Researcher: The target is a YraN family protein from Reinekea: MTSGHLQTGSASEDIALAHLEEHGLILVDKNVRFKAGEIDLICLDGKELVFVEVRFRKDERFGRAAETVTRAKQRKVIKAAALFLQSNRQWENHIMRFDVIGMNSHHEIEWIKGAFLATV

The starting binder is this nanobody: EVQLVESGGGTVQPGGSLRLSCEVSGTDFEIIRMGWDRQAPGKQRELVATITGKGYISYADSVKGRFAISRDKDKNTVYLEMNNLKPEDTAVYYCDVIYIDLTTSDVDRSWGQGTQVTVSS

The predicted pose of the binder on its target:
């Protein structure tokens, strides 16, 4: 039994998705992978298309999970979002938003809306 | 704008099965999410099952393992197979569709007229 233990990114993503859905977001796609980068979750929040990076950190002594998204990772997510839009032109005119959901082993969720911009 | 046509409701005994369908028609739209809400007398409408345009499925806890949602992309039709029905499943079931209008880029949500499901002996 793995009670109280969060697994790899798939389990964390399911918990993150449930949290987002409780707050009214609608799943568009998930686990979108390109050679240049990947996107954990893509959701609709009203008029915004939201690209969500899900981070898990078992031990927060070295920072909260949401704070672990480096600029290099941000650039990969932004590249993946651009590639997604090339294949999903129905969204090309929507406002993009990049969110981070951080989780720890104590079932605490931190949701940072607009955590970074598509400026790189 | 889209139009929704629901069918498949009815009366069954506890433990029985029903299959609901909802056909979505219109021009220049793309489905983001299709699904089913239900509303029992005196209760709030609740989301029962959804399937996204990419095929991702979600269920309310109360129906997991008993209901199965699916879609036919060629006909823009969503189905709900309801098995092992219980009296608590008695409600009006509404087709619930979120779509994007490809000419305006607006996202809209539409509900069908509803179909009655009654589970009684």
């Amino acid at each position: 039994m793995t009670s109280g233990h969060l697994q790899t990114g798939s389990a964390s993503e399911d918990i993150a998705l449930a949290h987002l859905e409780e707050h009214g977001l609608i799943l568009v796609d998930k686990n979108v992978r390109f050679k240049a980068g990947e996107i954990d979750l893509i959701c609709l929040d009203g008029k915004e298309l939201v690209f969500v990076e899900v981070r898990f950190r078992k031990d927060e002594r070295f920072g909260r999970a949401a704070e672990t998204v480096t600029r290099a990772k941000q650039r990969k997510v932004i590249k993946a979002a651009a590639l997604f839009l090339q294949s999903n032109r129905q969204w090309e005119n929507h406002i993009m938003r990049f969110d981070v959901i951080g989780m720890n082993s104590h079932h605490e969720i931190e949701w940072i809306k607009g955590a970074f911009l598509a400026t790189v | 704008e889209v139009q929704l046509v629901e069918s498949g409701g009815g009366t069954v005994q506890p433990g029985g099965s029903l299959r609901l369908s909802c056909e979505v028609s219109g021009t220049d739209f793309e489905i983001i999410r299709m699904g089913w809400d239900r509303q029992a007398p005196g209760k709030q409408r609740e989301l029962v099952a959804t399937i996204t345009g990419k095929g991702y499925i979600s269920y309310a806890d109360s129906v997991k393992g008993r209901f199965a949602i699916s879609r036919d992309k060629d006909k823009n039709t969503v189905y709900l197979e309801m098995n092992n029905l219980k009296p608590e499943d008695t409600a009006v079931y509404y087709c619930d569709v979120i779509y994007i209008d490809l000419t305006t880029s607006d996202v809209d949500r539409s509900w069908g007229q509803g179909t009655q499901v009654t589970v009684s002996s």

Where do they meet?

Modeller: All structures and outcomes here are computed, not measured, and numbering is sequential along each chain, without an antibody scheme. The binder's CDR1 reaches a target helix, with Glu30 hydrogen-bonding to Gln90 and Ile32 against Trp91. In CDR2, Thr52, Lys54 and Tyr56 cover the target's strand residues Leu27, Asp29 and Lys30. Binder Arg33 and Ile98 share target Ile26, while CDR3's Ile100 meets Gln90 and Trp91, and its Val107 meets Leu44.

Researcher: What do Glu30→His and Arg33→Asp do in CDR1?

Modeller: The predicted effect is strongly negative, and no reliable binding arrangement emerges. Aspartate may be too short and polar to cover target Ile26 as arginine does, though replacing Gln90's hydrogen-bond partner could also matter.

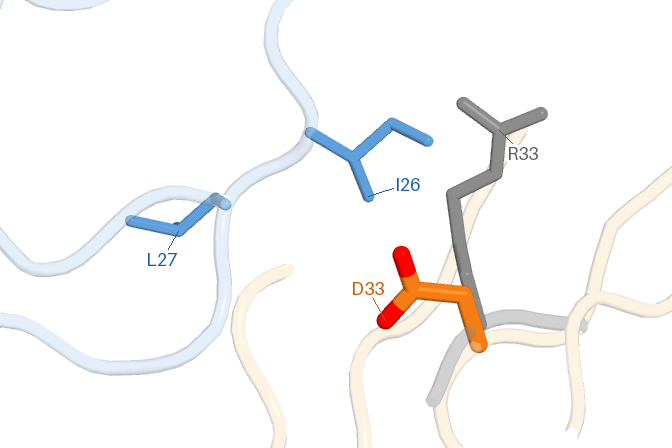
Arg33→Asp overlaid on the parent's pose, with the old side chain gray, the new orange, and target Ile26 and Leu27 blue. In every panel, a dashed line is a polar contact in that particular model; only those that persist from model to model count as bonds in the text.

Researcher: And Glu30→Ser with Ser58→Lys in CDR2?

Modeller: The modelled interface improves, making this the parent sequence. Ser58 only grazes target Glu21, whereas the longer, positive lysine forms a salt bridge with it. Ser30 gives up the hydrogen bond to Gln90, but binder Leu102 now meets that residue, and Ile100 gains target His94. Either change could be responsible.

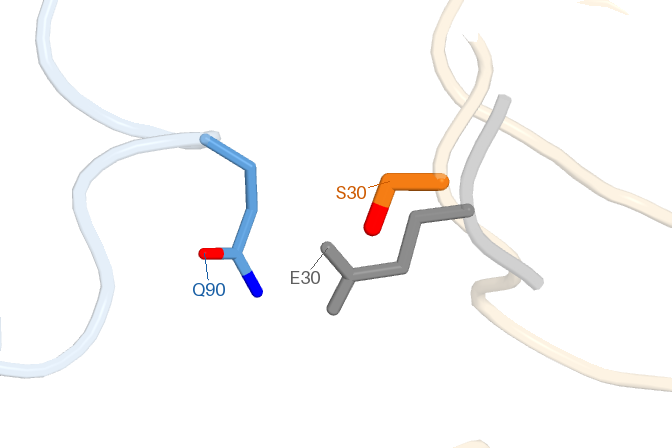
Glu30→Ser beside target Gln90.

Researcher: What about Ile98→Leu and Asp106→Ile in CDR3?

Modeller: This variant is expected to be a weaker binder. Leucine still rests against target Ile26, so the likelier cost is Asp106's salt bridge to target Lys47, which uncharged isoleucine cannot make.

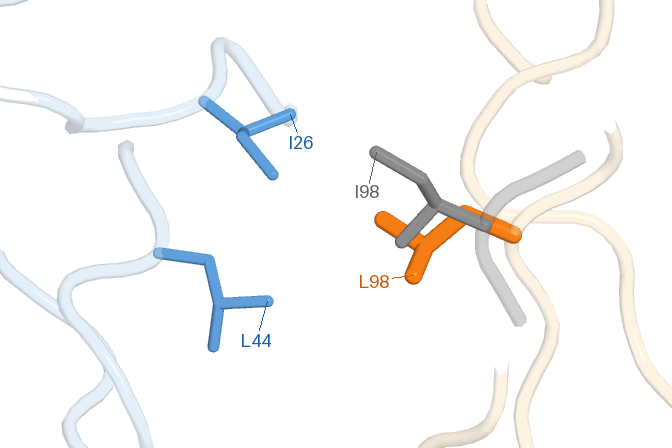
Ile98→Leu near target Ile26 and Leu44.

Researcher: How do Lys54→Tyr and Ile100→Thr fare?

Modeller: They are computed to be highly unfavorable, leaving the binder's placement uncertain. Lys54 normally forms a salt bridge with target Asp29 and a hydrogen bond with Asn88, while Ile100 lies against Gln90, Trp91 and His94. Tyrosine lacks the charge and threonine offers less nonpolar surface, so both may hurt.

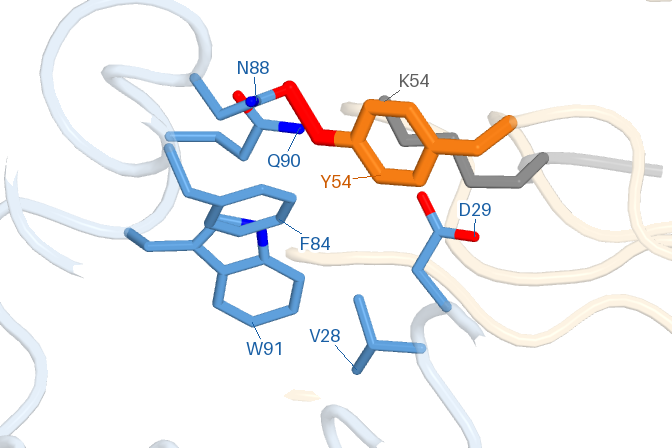
Lys54→Tyr among target Asp29, Phe84 and Asn88.

Researcher: And Gly53→Ala with Tyr56→His, both in CDR2?

Modeller: The predicted effect is positive, and both join the parent sequence. Histidine's smaller ring keeps contact with target Leu27 and Lys30 and a hydrogen bond to Asp29, but loses the bond to Lys30's backbone. Binder Lys54 loses its salt bridge, and Ala53, like glycine, makes no lasting contact. The contacts don't explain this gain.

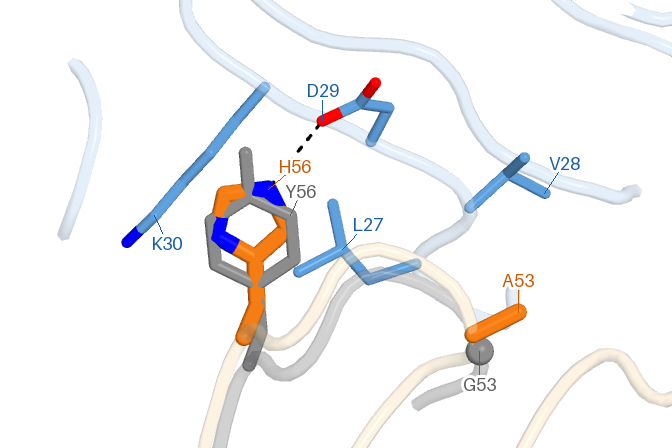
Tyr56→His and Gly53→Ala alongside target Leu27 through Lys30.

Researcher: What happens with Thr52→Leu and Ile98→Leu?

Modeller: The modelled interface deteriorates sharply. Leu52 presses against target Leu27, which threonine only brushes, and Leu98 retains Ile26. However, binder His56 loses Leu27 and Asp106 loses its bridge to Lys47, suggesting that the changes shift the surrounding loops.

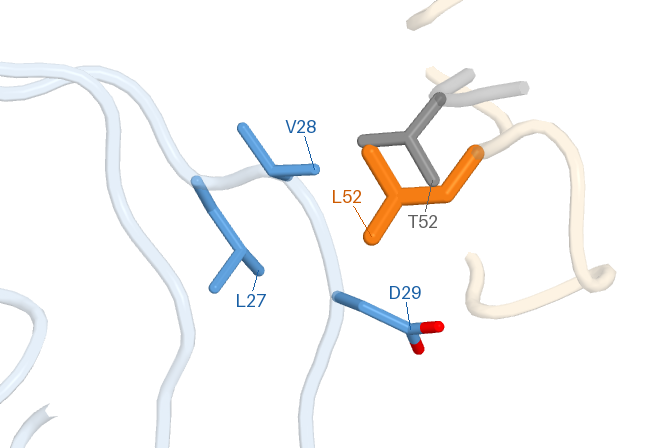
Thr52→Leu beside target Leu27, Val28 and Asp29.

Researcher: And Ser30→Leu with Lys58→His?

Modeller: A much weaker binder is expected, with no dependable pose. Ser30 sits against target Gln90 in the parent sequence, where leucine may fit poorly. Histidine, shorter than lysine and mostly neutral, probably cannot maintain the Glu21 salt bridge.

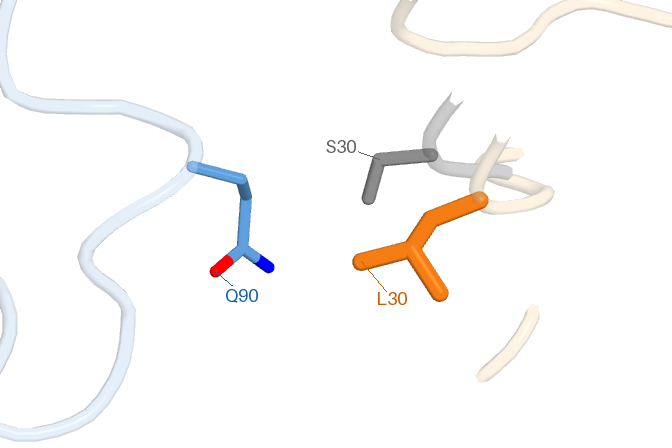
Ser30→Leu next to target Gln90.

Researcher: What about Ser30→Asp and Asp106→Ser?

Modeller: The predicted effect is negative. Asp30 touches target Gln90 more lightly than serine does, and Ser106 offers no stable contact in place of the Lys47 salt bridge. Either loss could account for it.

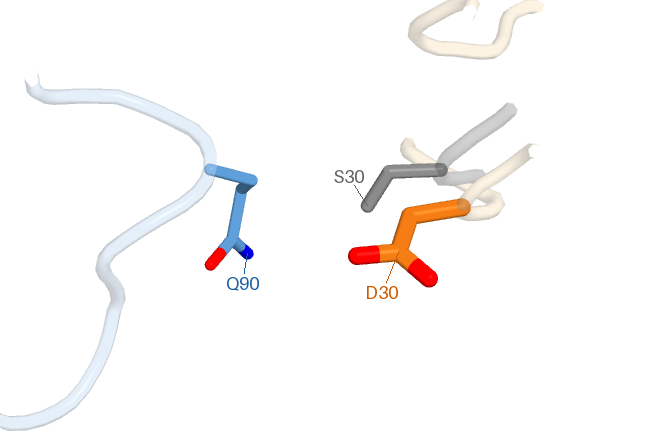
Ser30→Asp near target Gln90.

Researcher: How about Thr52→Trp with Lys58→Pro?

Modeller: That pair is computed to be very unfavorable, and the complex is poorly defined. Tryptophan may crowd target Leu27 and Val28, which threonine just skims. Proline removes the charge that pairs with Glu21 and may distort the binder's backbone.

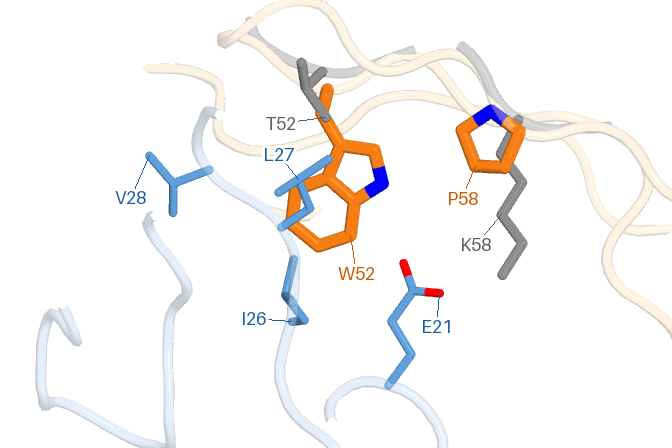
Thr52→Trp and Lys58→Pro overlaid on the parent's pose, near target Glu21, Leu27 and Val28.

Researcher: And Ser30→Arg with Leu102→Phe in CDR3?

Modeller: The modelled interface deteriorates badly, leaving no trustworthy arrangement. Both original residues lean on target Gln90, so there may be too little room to enlarge them together.

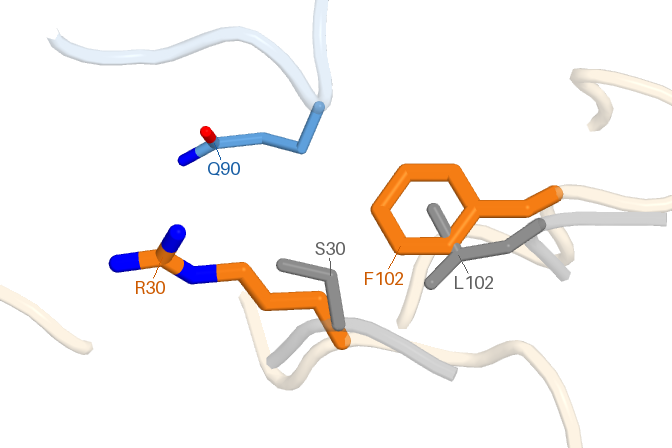
Ser30→Arg and Leu102→Phe around target Gln90.

Researcher: What do Ile32→Ser and Arg33→Lys do?

Modeller: Their predicted effect is strongly negative, and the binder cannot be placed with confidence. Lysine preserves the charge of Arg33, which now only grazes target Ile26. Losing isoleucine's hydrophobic contact with Trp91 seems the likelier cause, though the pair doesn't isolate it.

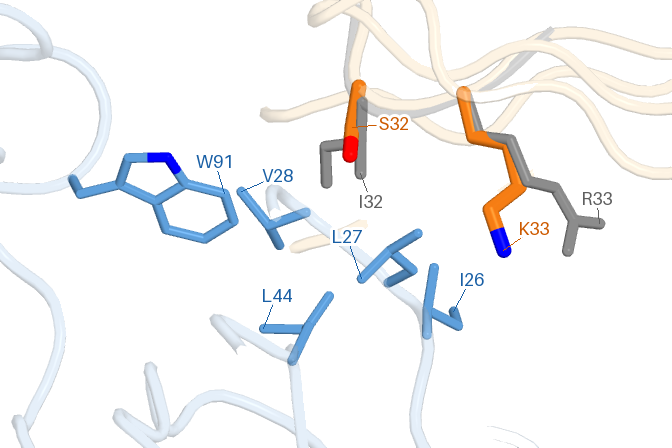
Ile32→Ser and Arg33→Lys overlaid on the parent's pose, near target Ile26 and Trp91.

Researcher: And Arg33→Phe with Leu102→Val?

Modeller: This is expected to be a far weaker binder, without a settled pose. A rigid ring replaces flexible arginine near target Ile26, and valine may fall short of Gln90, which leucine reaches.

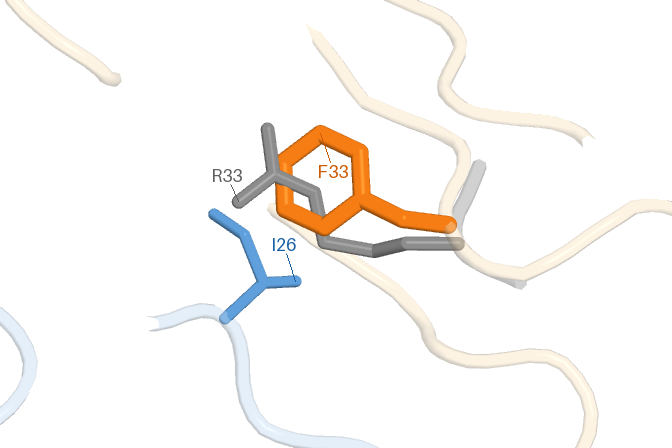
Arg33→Phe beside target Ile26.

Researcher: What about Ser30→Pro and His56→Arg?

Modeller: They are computed to be highly unfavorable, and the new contacts are uncertain. Proline could reshape CDR1 near target Gln90. Arginine may fail to reproduce histidine's fit against Leu27 and Lys30 or its hydrogen bond to Asp29.

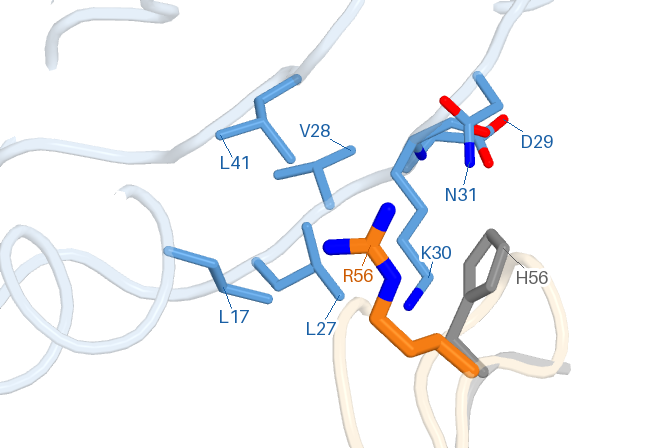
His56→Arg overlaid on the parent's pose, near target Leu27, Asp29 and Lys30.

Researcher: How do Ser30→Lys and Asp106→Leu fare?

Modeller: The modelled interface deteriorates greatly. Lys30 still meets target Gln90, but Leu106 forfeits the Lys47 salt bridge. Binder Ile100 also loses His94 and Leu102 loses Gln90, suggesting a wider loosening of CDR3.

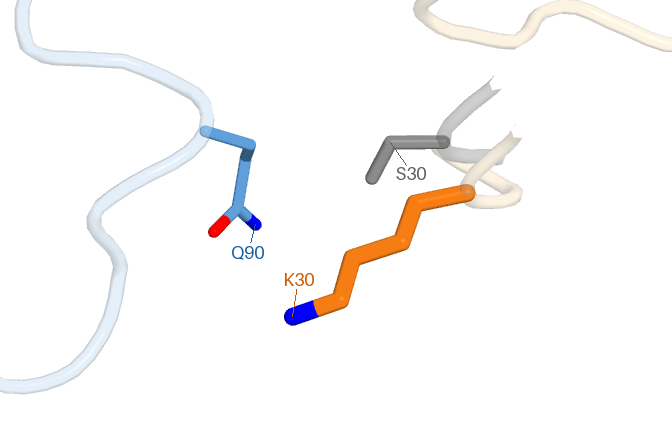
Ser30→Lys next to target Gln90.

Researcher: And Ser30→Lys with Ile100→Val?

Modeller: The predicted effect is strongly negative, with no reliable placement. Valine may be too short to span target Gln90, Trp91 and His94 as isoleucine does. Lys30 appears in the previous variant too, so it may share the blame.

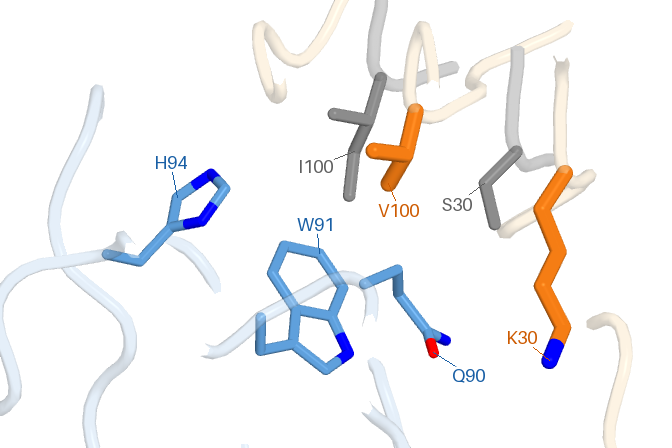
Ile100→Val and Ser30→Lys near target Gln90, Trp91 and His94.

Researcher: What about Ile32→Val with Val107→Ile?

Modeller: A stronger binder is expected, and both changes are kept. Val32 retains target Trp91, while Ile107, longer by a carbon, keeps Leu44 and reaches Trp91 and His94. Binder Arg33 also settles back against Ile26. Fuller hydrophobic packing plausibly explains the gain, though neither change is isolated.

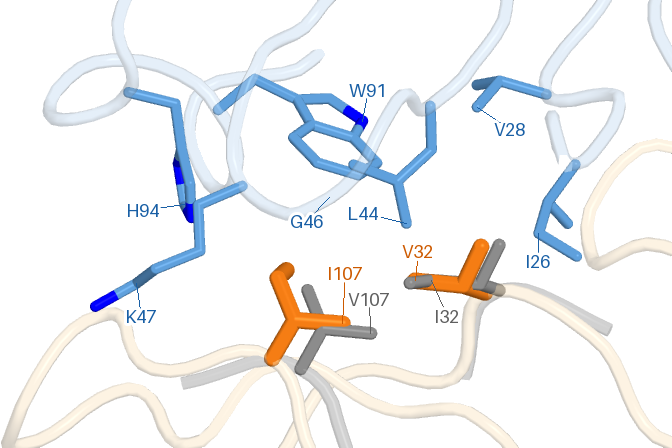
Val107→Ile and Ile32→Val among target Leu44, Trp91 and His94.

Researcher: Which design is best overall?

Modeller: That one, which is expected to be a much stronger binder than the start and has a confidently modelled interface. It carries Glu30→Ser, Ile32→Val, Gly53→Ala, Tyr56→His, Ser58→Lys and Val107→Ile: EVQLVESGGGTVQPGGSLRLSCEVSGTDFSIVRMGWDRQAPGKQRELVATITAKGHIKYADSVKGRFAISRDKDKNTVYLEMNNLKPEDTAVYYCDVIYIDLTTSDIDRSWGQGTQVTVSS

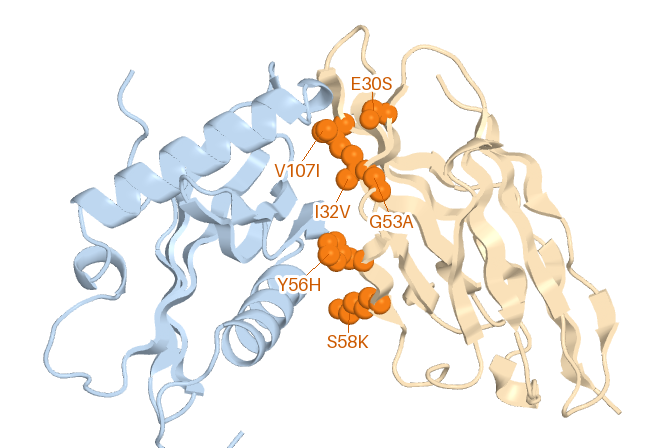
The final complex, with the target pale blue, the binder pale orange and side chains that differ from the start as orange spheres.

Researcher: So what does this target want from a binder?

Modeller: The predictions favor aliphatic side chains over the target's Ile26, Leu44, Trp91 and His94, supplied by binder Val32, Ile98, Ile100 and Ile107, with Arg33 also covering Ile26. Around them, they favor complementary charges: binder Lys58 for target Glu21, and Asp106 for Lys47. Small Ser30 and aliphatic Leu102 suit target Gln90, while Thr52, Lys54 and the hydrogen-bonding His56 suit the strand from Leu27 to Lys30.

They argue against removing either salt bridge, replacing Arg33, shrinking Ile100, making position 32 polar, or adding bulk at 30 or 52. Because the changes all come in pairs, each single-position preference remains an inference.